# Fitting a minibinder to a helix-turn-helix protein

A small helical protein offers a binder an awkward surface, with long, flexible charged side chains interspersed among hydrophobic ones. Burying a hydrophobic group is usually favorable, but covering the charges beside it costs them their water unless the binder supplies partners. Here the target is a helix-turn-helix protein from Pseudomonadota, and the binder is a 78-residue helical minibinder.

Target sequence: MLTHRLKEARIRAGLSQERLGILAGIDEATASPRMNQYERGTHAPDFSLACKFAEVLNVPACYFYTVDDELAELTLSWVKLSCADKEKLLAQVKASIT

Starting binder: SALFEGASAEEFEDLMEDAALEALRALDSGRAREEVVRVYRRHIRALRANAGSPREMRRIYRDFRRYLARLRRRLASQ

In silico complex, binder last:
């Protein structure tokens, strides 16, 4: 998991490390030190916990694993699109690569 | 301060995070909030690229704080 994406998404949401951990279901007594470890990269959350972070932060879980910055930002935009706009975007992309 | 002069990259990241969160609590505009996040991200990258230079890390942190102060003044004058 890319730790800088977790931190950036948390900052965007306006949450402290402790508050994110609590909202994701981490025990309150350990939320702050565990979240610090995840963001520093000394421990990795499992995929189930990463999905809980994604839910709380309103980002797609793939965002945390997307190396390309432009693609990562696109994934943030994608989840905000209507079904119709997603279909339109996909059609435009297909036309551009043929 | 002695902490500020001898601070590690991690300590500067914590300081920049605190400043960003403080600014975001004061802002209710989605555009202003996204601008803070974008500028925060840029300064964090610069900080990490300069982790071996306390002088450059202090400069990057001060530049970020000045930006946040200017943003607040700009919004207050509208």
């Amino acid at each position: 998991m890319l730790t800088h994406r977790l931190k950036e998404a948390r900052i965007r949401a306006g949450l402290s490390q402790e508050r994110l951990g609590i909202l994701a279901g981490i025990d309150e007594a350990t939320a702050s030190p565990r979240m610090n470890q995840y963001e520093r990269g000394t421990h990795a959350p499992d995929f189930s916990l990463a999905c809980k972070f994604a839910e709380v932060l309103n980002v797609p879980a793939c965002y945390f694993y997307t190396v390309d910055d432009e693609l990562a930002e696109l994934t943030l935009s994608w989840v905000k699109l209507s079904c119709a706009d997603k279909e339109k975007l996909l059609a435009q992309v297909k036309a551009s690569i043929t | 301060s002695a902490l500020f002069e001898g601070a590690s990259a991690e300590e500067f990241e914590d300081l920049m995070e605190d400043a960003a969160l403080e600014a975001l609590r004061a802002l209710d505009s989605g555009r202003a909030r996204e601008e803070v996040v974008r500028v925060y991200r840029r300064h964090i990258r610069a900080l990490r690229a300069n982790a071996g230079s306390p002088r450059e890390m202090r400069r990057i942190y001060r530049d970020f704080r000045r930006y946040l102060a200017r943003l607040r003044r700009r919004l207050a004058s509208q």

Every structure and effect described here is a computed prediction, untested by experiment. Each step makes substitutions in the reference, meaning the best binder so far. The starting design has no reliably placed complex, so its residues have no assignable contacts.

## Step 1

The binder takes tryptophan in place of Ala20 and valine in place of Leu21 on helix 1, with asparagine in place of both Arg45 and Arg48 on helix 2. The variant is predicted to bind less tightly than the reference. Its placement stays uncertain, and no single substitution can be blamed.

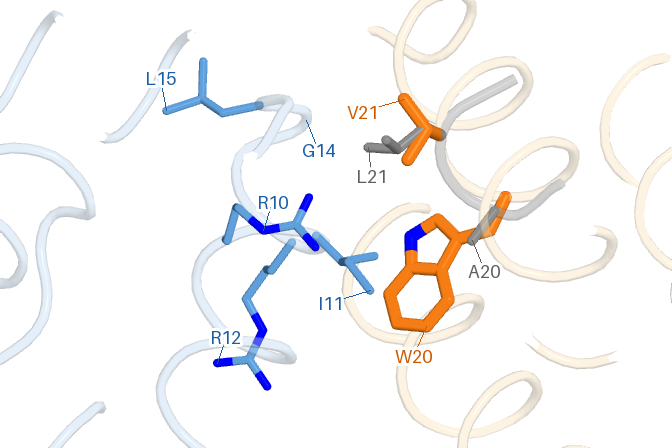
Trp20 and Val21 near target Arg10, Ile11, Arg12, Gly14 and Leu15, with old side chains gray, new ones orange and target residues blue. Throughout, dashed lines are the polar contacts of just the one model drawn; the discussion ignores those that don't recur across predictions.

## Step 2

Arginine goes in place of Leu24 and glutamine in place of Arg48. The computed binding call is a loss. A positive charge has moved between helices, but no dependable interface emerges to explain the result.

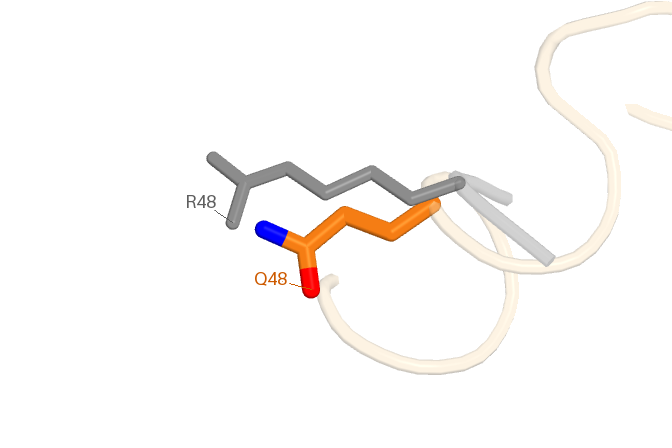
Glutamine in place of Arg48, with the old binder laid onto the new pose and no target residue close enough to draw.

## Step 3

Tyrosine in place of Leu21 comes with histidine in place of Arg45. In the model, this pair seems unfavorable to binding. Neither ring has a well-defined partner.

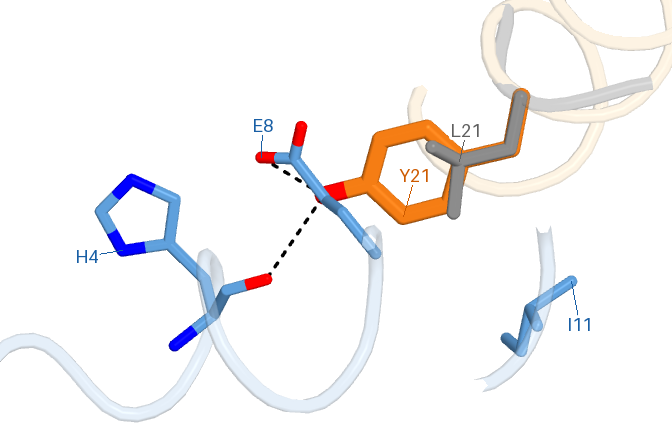
Tyrosine in place of Leu21 near target His4, Glu8 and Ile11, with the old binder laid onto the new pose.

## Step 4

Glutamine in place of Glu17 removes a charge from helix 1 while keeping the shape. The complex is expected to be less tight than the reference. The binder remains unplaced, so the cause is unclear.

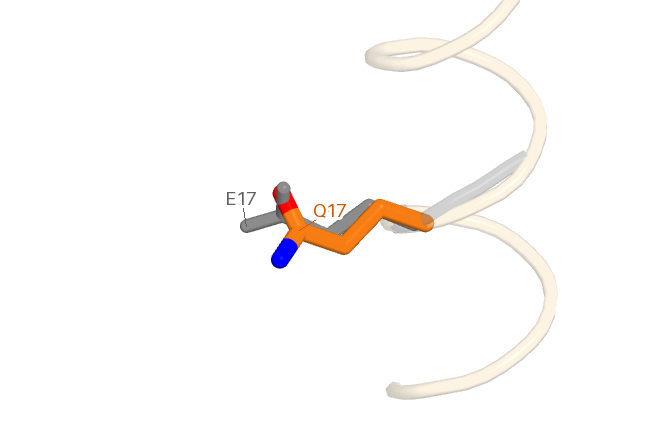
Glutamine in place of Glu17, with the old binder laid onto the new pose and no target residue within drawing range.

## Step 5

Alanine in place of Leu21 trims a hydrophobic side chain to a methyl group. The predicted call is a loss. Less nonpolar surface could matter, but there are no trustworthy contacts to check.

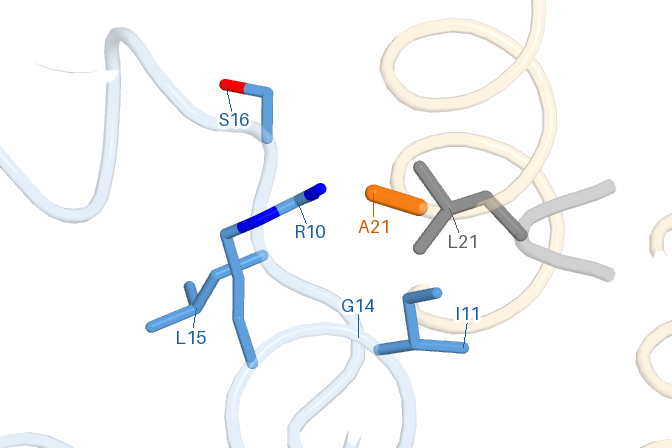
Alanine in place of Leu21 near target Arg10, Ile11, Gly14, Leu15 and Ser16.

## Step 6

Glycine in place of Glu17 removes the side chain altogether. This seems roughly inconsequential for predicted binding, and the reference stays. With the pose still unsettled, it is unclear why glycine is tolerated when glutamine is not.

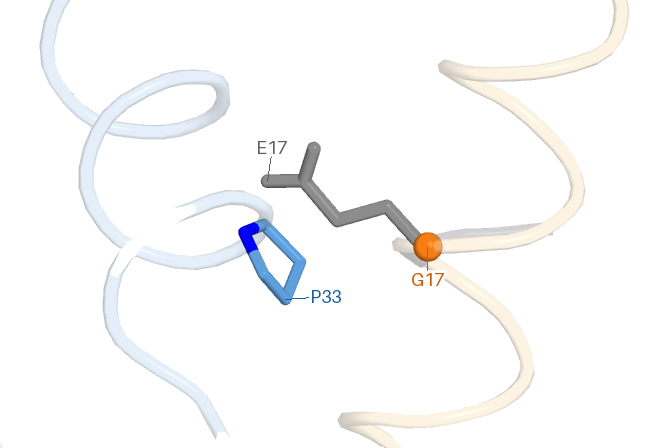
Glycine in place of Glu17 near target Pro33, with the old binder laid onto the new pose.

## Step 7

Tryptophan in place of Glu10 puts a large aromatic group on helix 1. The modelled complex binds less tightly than the reference. The added bulk finds no definite site.

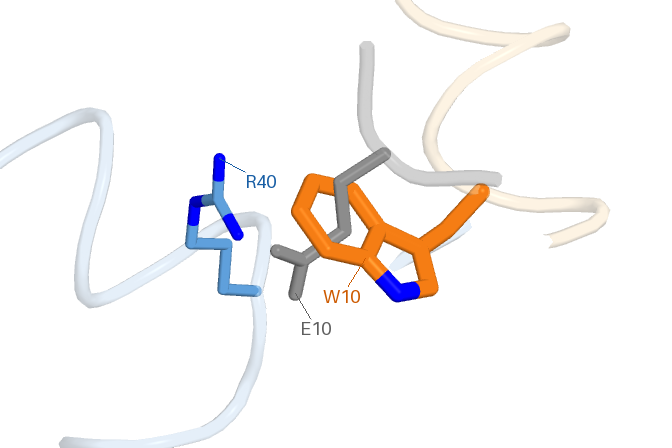
Tryptophan in place of Glu10 near target Arg40.

## Step 8

Isoleucine goes in place of Glu17 and glutamate in place of Arg45. The computed call is a loss. Again the binder has no settled position from which to read a reason.

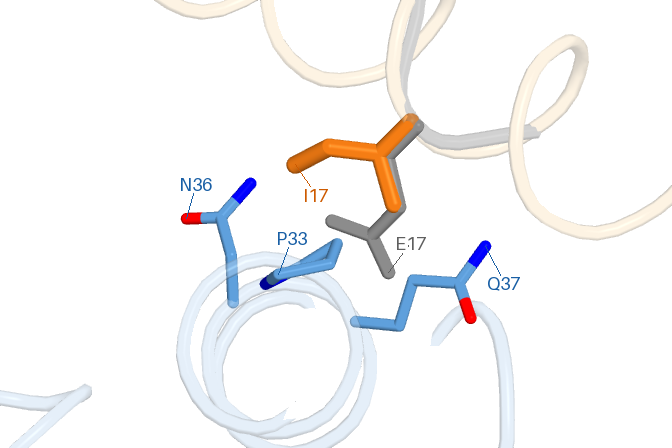
Isoleucine in place of Glu17 near target Pro33, Asn36 and Gln37, with the old binder laid onto the new pose.

## Step 9

Aspartate in place of Glu34 shortens an acid on helix 2 by one methylene. This seems favorable to predicted binding, and Asp34 enters the reference. The binder now settles against the target's Ile11 and Arg12. Asp34 itself makes no steady contact, so its contacts do not explain the gain.

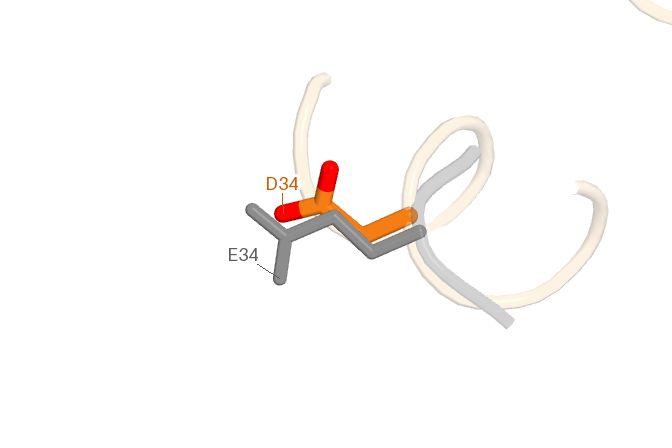
Aspartate in place of Glu34, with no target residue close enough to draw.

## Step 10

Isoleucine goes in place of Val37, a helix 2 residue resting against the target's Arg12. The variant is predicted to bind less tightly. The pose becomes uncertain, suggesting that this particular arrangement is sensitive to even one extra carbon.

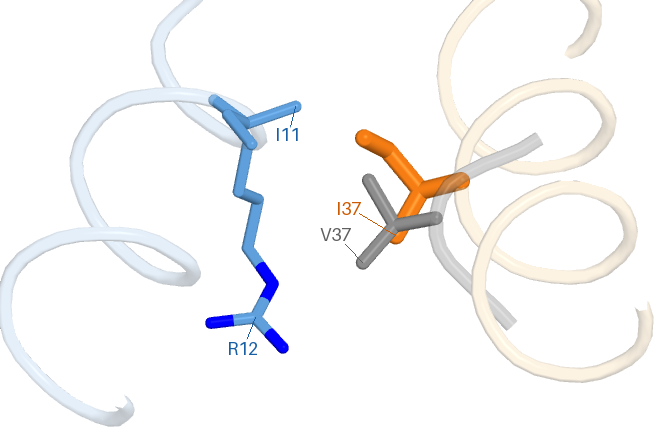
Isoleucine in place of Val37 beside target Ile11 and Arg12.

## Step 11

Tyrosine goes in place of Arg33, which hydrogen bonds to the backbone of target Arg12, and valine in place of Tyr40, which lies against target Ile11. The computed call is a large loss. No reliable pose survives. Removing the backbone bond, the aromatic cover or both may be responsible.

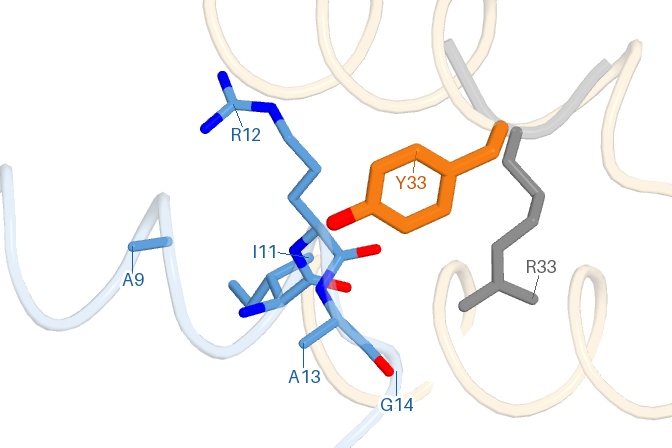
Tyrosine in place of Arg33 near target Ala9, Ile11, Arg12, Ala13 and Gly14, with the variant laid onto the earlier pose.

## Step 12

Leucine goes in place of Glu17, which forms salt bridges with the target's Lys7 and Arg10, touches its Ile11 and lies near the like charge of its Glu39. This seems strongly unfavorable to modelled binding. The binder loses its defined placement. Leucine cannot pair with those bases, and this design may have nothing else to compensate.

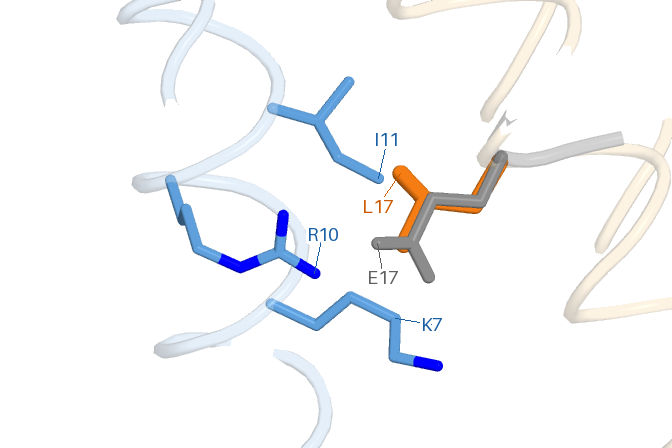
Leucine in place of Glu17 near target Lys7, Arg10 and Ile11, with the variant laid onto the earlier pose.

## Step 13

Aspartate goes in place of Gly30, a helix 2 residue with no steady target contact. The complex is predicted to bind far more tightly and becomes the reference. Asp30 has no steady partner either, though the binder's Arg33 now packs against target Arg12. Attraction to this basic patch, or a less flexible backbone, could contribute.

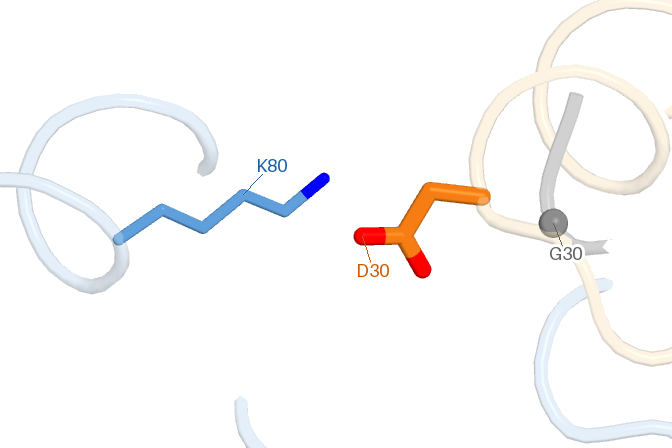
Aspartate in place of Gly30 near target Lys80.

## Step 14

Glutamine goes in place of Leu21, which contacts target Ile11 and Gly14. Asparagine goes in place of Asp34, by now in a salt bridge with target Arg12. The predicted call is a large loss.

Gln21 keeps Gly14 and hydrogen bonds to the target's Leu15 backbone, but leaves Ile11. Asn34 only hydrogen bonds to Arg12, and the binder's Arg33 stops packing there. Neutral hydrogen bonds seem a poor trade for hydrophobic burial and a charge pair, although the two effects cannot be separated.

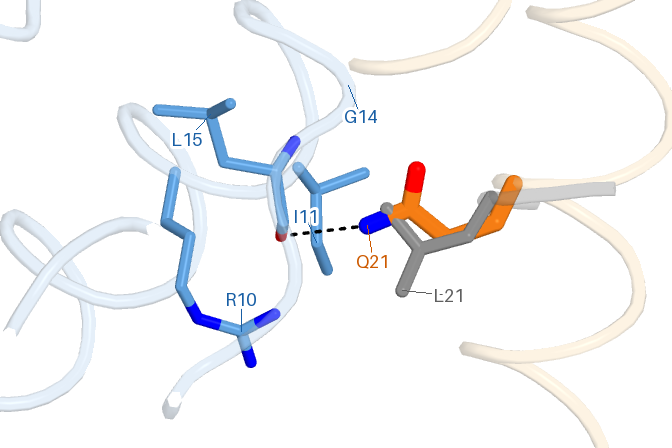
Glutamine in place of Leu21 near target Arg10, Ile11, Gly14 and Leu15.

## Step 15

The binder takes asparagine in place of Glu17, serine in place of Asp34, isoleucine in place of Val37 and valine in place of Pro54. Glu17 pairs with target Lys7 and Arg10, Asp34 and Val37 engage target Arg12, and Pro54 on helix 3 has no steady partner. The set seems strongly unfavorable to computed binding. The pose dissolves, plausibly because both acids go at once.

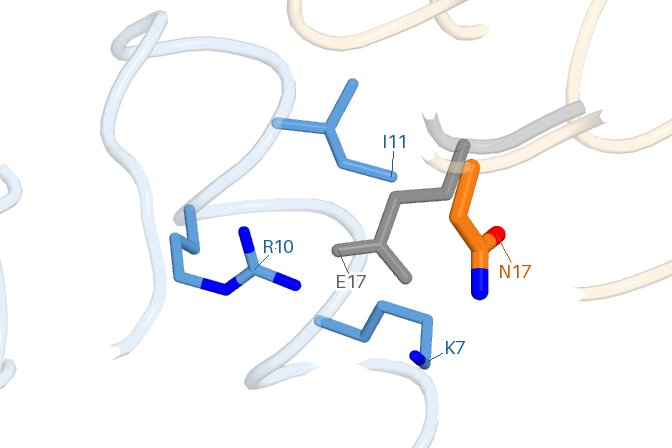
Asparagine in place of Glu17 near target Lys7, Arg10 and Ile11, with the variant laid onto the earlier pose.

## Step 16

Leucine goes in place of Ala20, which grazes target Ile11, and lysine in place of Arg45, which just reaches target Asp69. The modelled complex binds far less tightly. It has no dependable pose. Crowding at position 20 is possible, but such light contacts do not establish a cause.

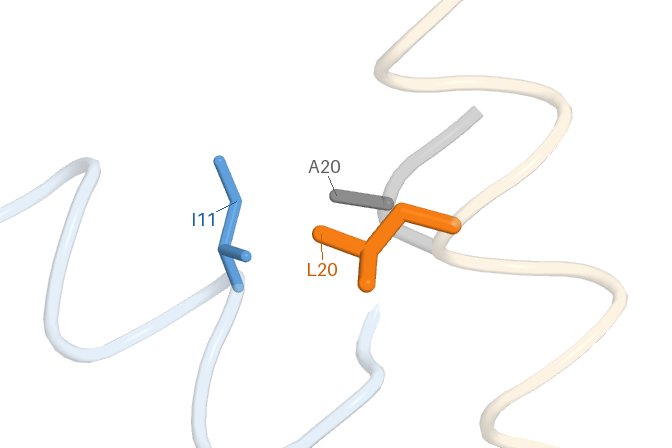
Leucine in place of Ala20 beside target Ile11.

## Step 17

Serine goes in place of Leu24, which packs against target Ile11 and Arg12, and isoleucine in place of Val37, which touches that arginine. The computed call is a gain, and both substitutions are carried forward.

Ser24 hydrogen bonds to the Ile11 backbone while still touching Arg12, and Ile37 spans the target's Glu8, Ile11 and Arg12. The binder's Arg25 gains a hydrogen bond to the target's Gly14 backbone, and its Leu21 reaches target Leu15, while its Arg41 stops packing on Glu8. Isoleucine alone is predicted to hurt in step 10, so serine may make room for it, though Asp30 has also arrived since then.

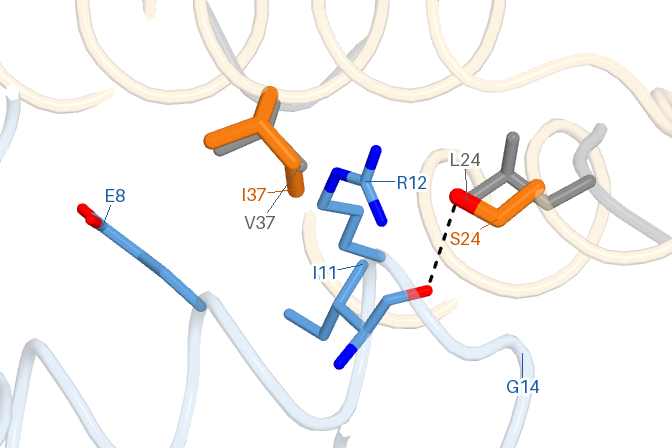
Ser24 and Ile37 against target Glu8, Ile11, Arg12 and Gly14.

## Step 18

The binder takes proline in place of Ala2, glutamate in place of Asp14, alanine in place of Glu17 and valine in place of Leu21. Ala2 and Asp14 have no steady contacts. Glu17 still pairs with target Lys7 and Arg10, near target Glu39, and Leu21 covers target Gly14 and Leu15. The set seems favorable to predicted binding and becomes the reference.

Glu14 now forms a salt bridge with Lys7, Ala17 only brushes Lys7 and Ile11, and Val21 adds Ile11 to the contacts leucine made. The binder's Arg41 packs on target Glu8 again, while Pro2 has no steady partner. Moving the acid one helical turn may keep Lys7 paired while easing repulsion from Glu39, a replacement that step 12 lacks. No substitution is tested alone here.

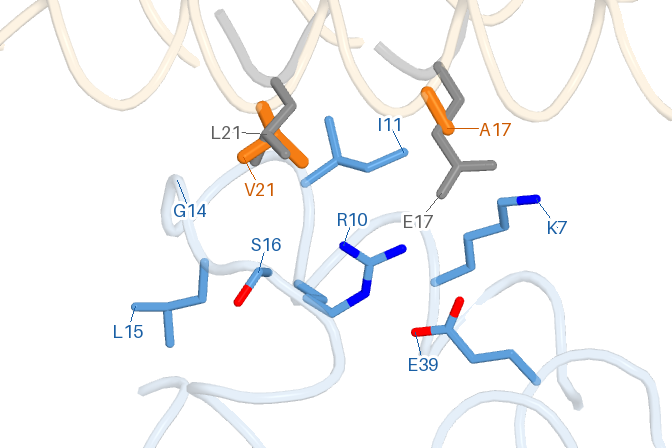
Ala17 and Val21 near target Lys7, Arg10, Ile11, Gly14, Leu15, Ser16 and Glu39.

## Step 19

Tyrosine goes in place of Glu14, isoleucine in place of Val21, phenylalanine in place of Ser24 and arginine in place of Asp30. Glu14 pairs with target Lys7, Val21 and Ser24 hold target Ile11 and its neighbors, and Asp30 now forms salt bridges with target Arg12 and Lys80. The complex is predicted to bind far less tightly.

The binder shifts to another surface. Tyr14 grazes the target's Arg19, Ile21 meets its Arg19, Ile22 and Leu23, and Phe24 lies on its Ile22 and Glu28. Arg30 has no steady partner. Lost charge pairs and added bulk probably combine to disfavor the earlier site.

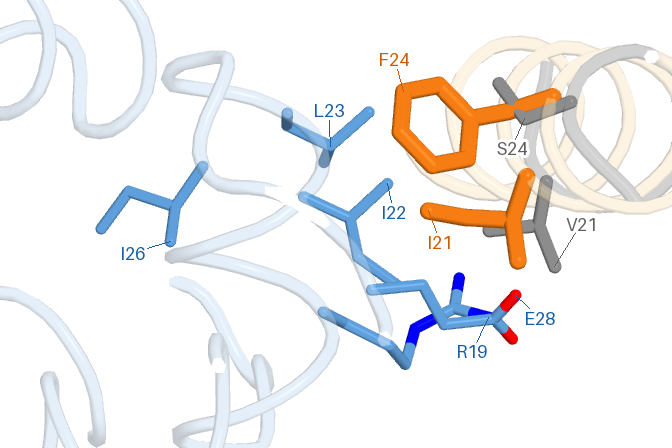
Ile21 and Phe24 near target Arg19, Ile22, Leu23, Ile26 and Glu28, with the old binder laid onto the new pose.

## The resulting design

The best design is the one from step 18. It carries Pro2, Glu14, Ala17, Val21, Ser24, Asp30, Asp34 and Ile37, and is predicted to bind far better than the start, with a confidently modelled interface.

Final binder: SPLFEGASAEEFEELMADAAVEASRALDSDRARDEVIRVYRRHIRALRANAGSPREMRRIYRDFRRYLARLRRRLASQ

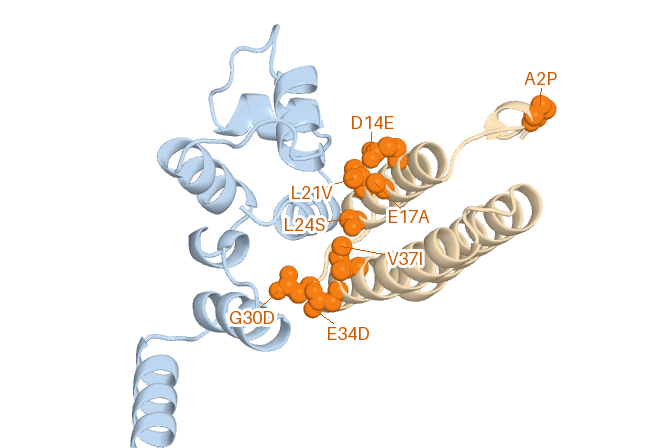
The final complex, with the target pale blue, the binder pale orange and side chains that differ from the start as orange spheres.

## What this target wants from a binder

The predictions favor a hydrophobic cover over the target's Ile11, built from the binder's Val21, Ile37 and Tyr40. Beside it, a small hydrogen-bonding residue such as Ser24 reaches the target backbone.

Around that center, they favor complementary charges. The binder's Asp30 and Asp34 pair with target Arg12, Asp30 also reaches target Lys80, and Glu14 pairs with target Lys7, alongside a small residue at binder position 17. The binder's Arg33 packs along target Arg12, and its Arg41 forms salt bridges with target Glu8 and Glu73.

The predictions argue against removing these acids without a replacement, giving up Arg33 and Tyr40 together, or adding bulk at binder positions 20, 21 and 24. Most of those warnings come from combined substitutions, so they are firmer as a pattern than as rules for single residues.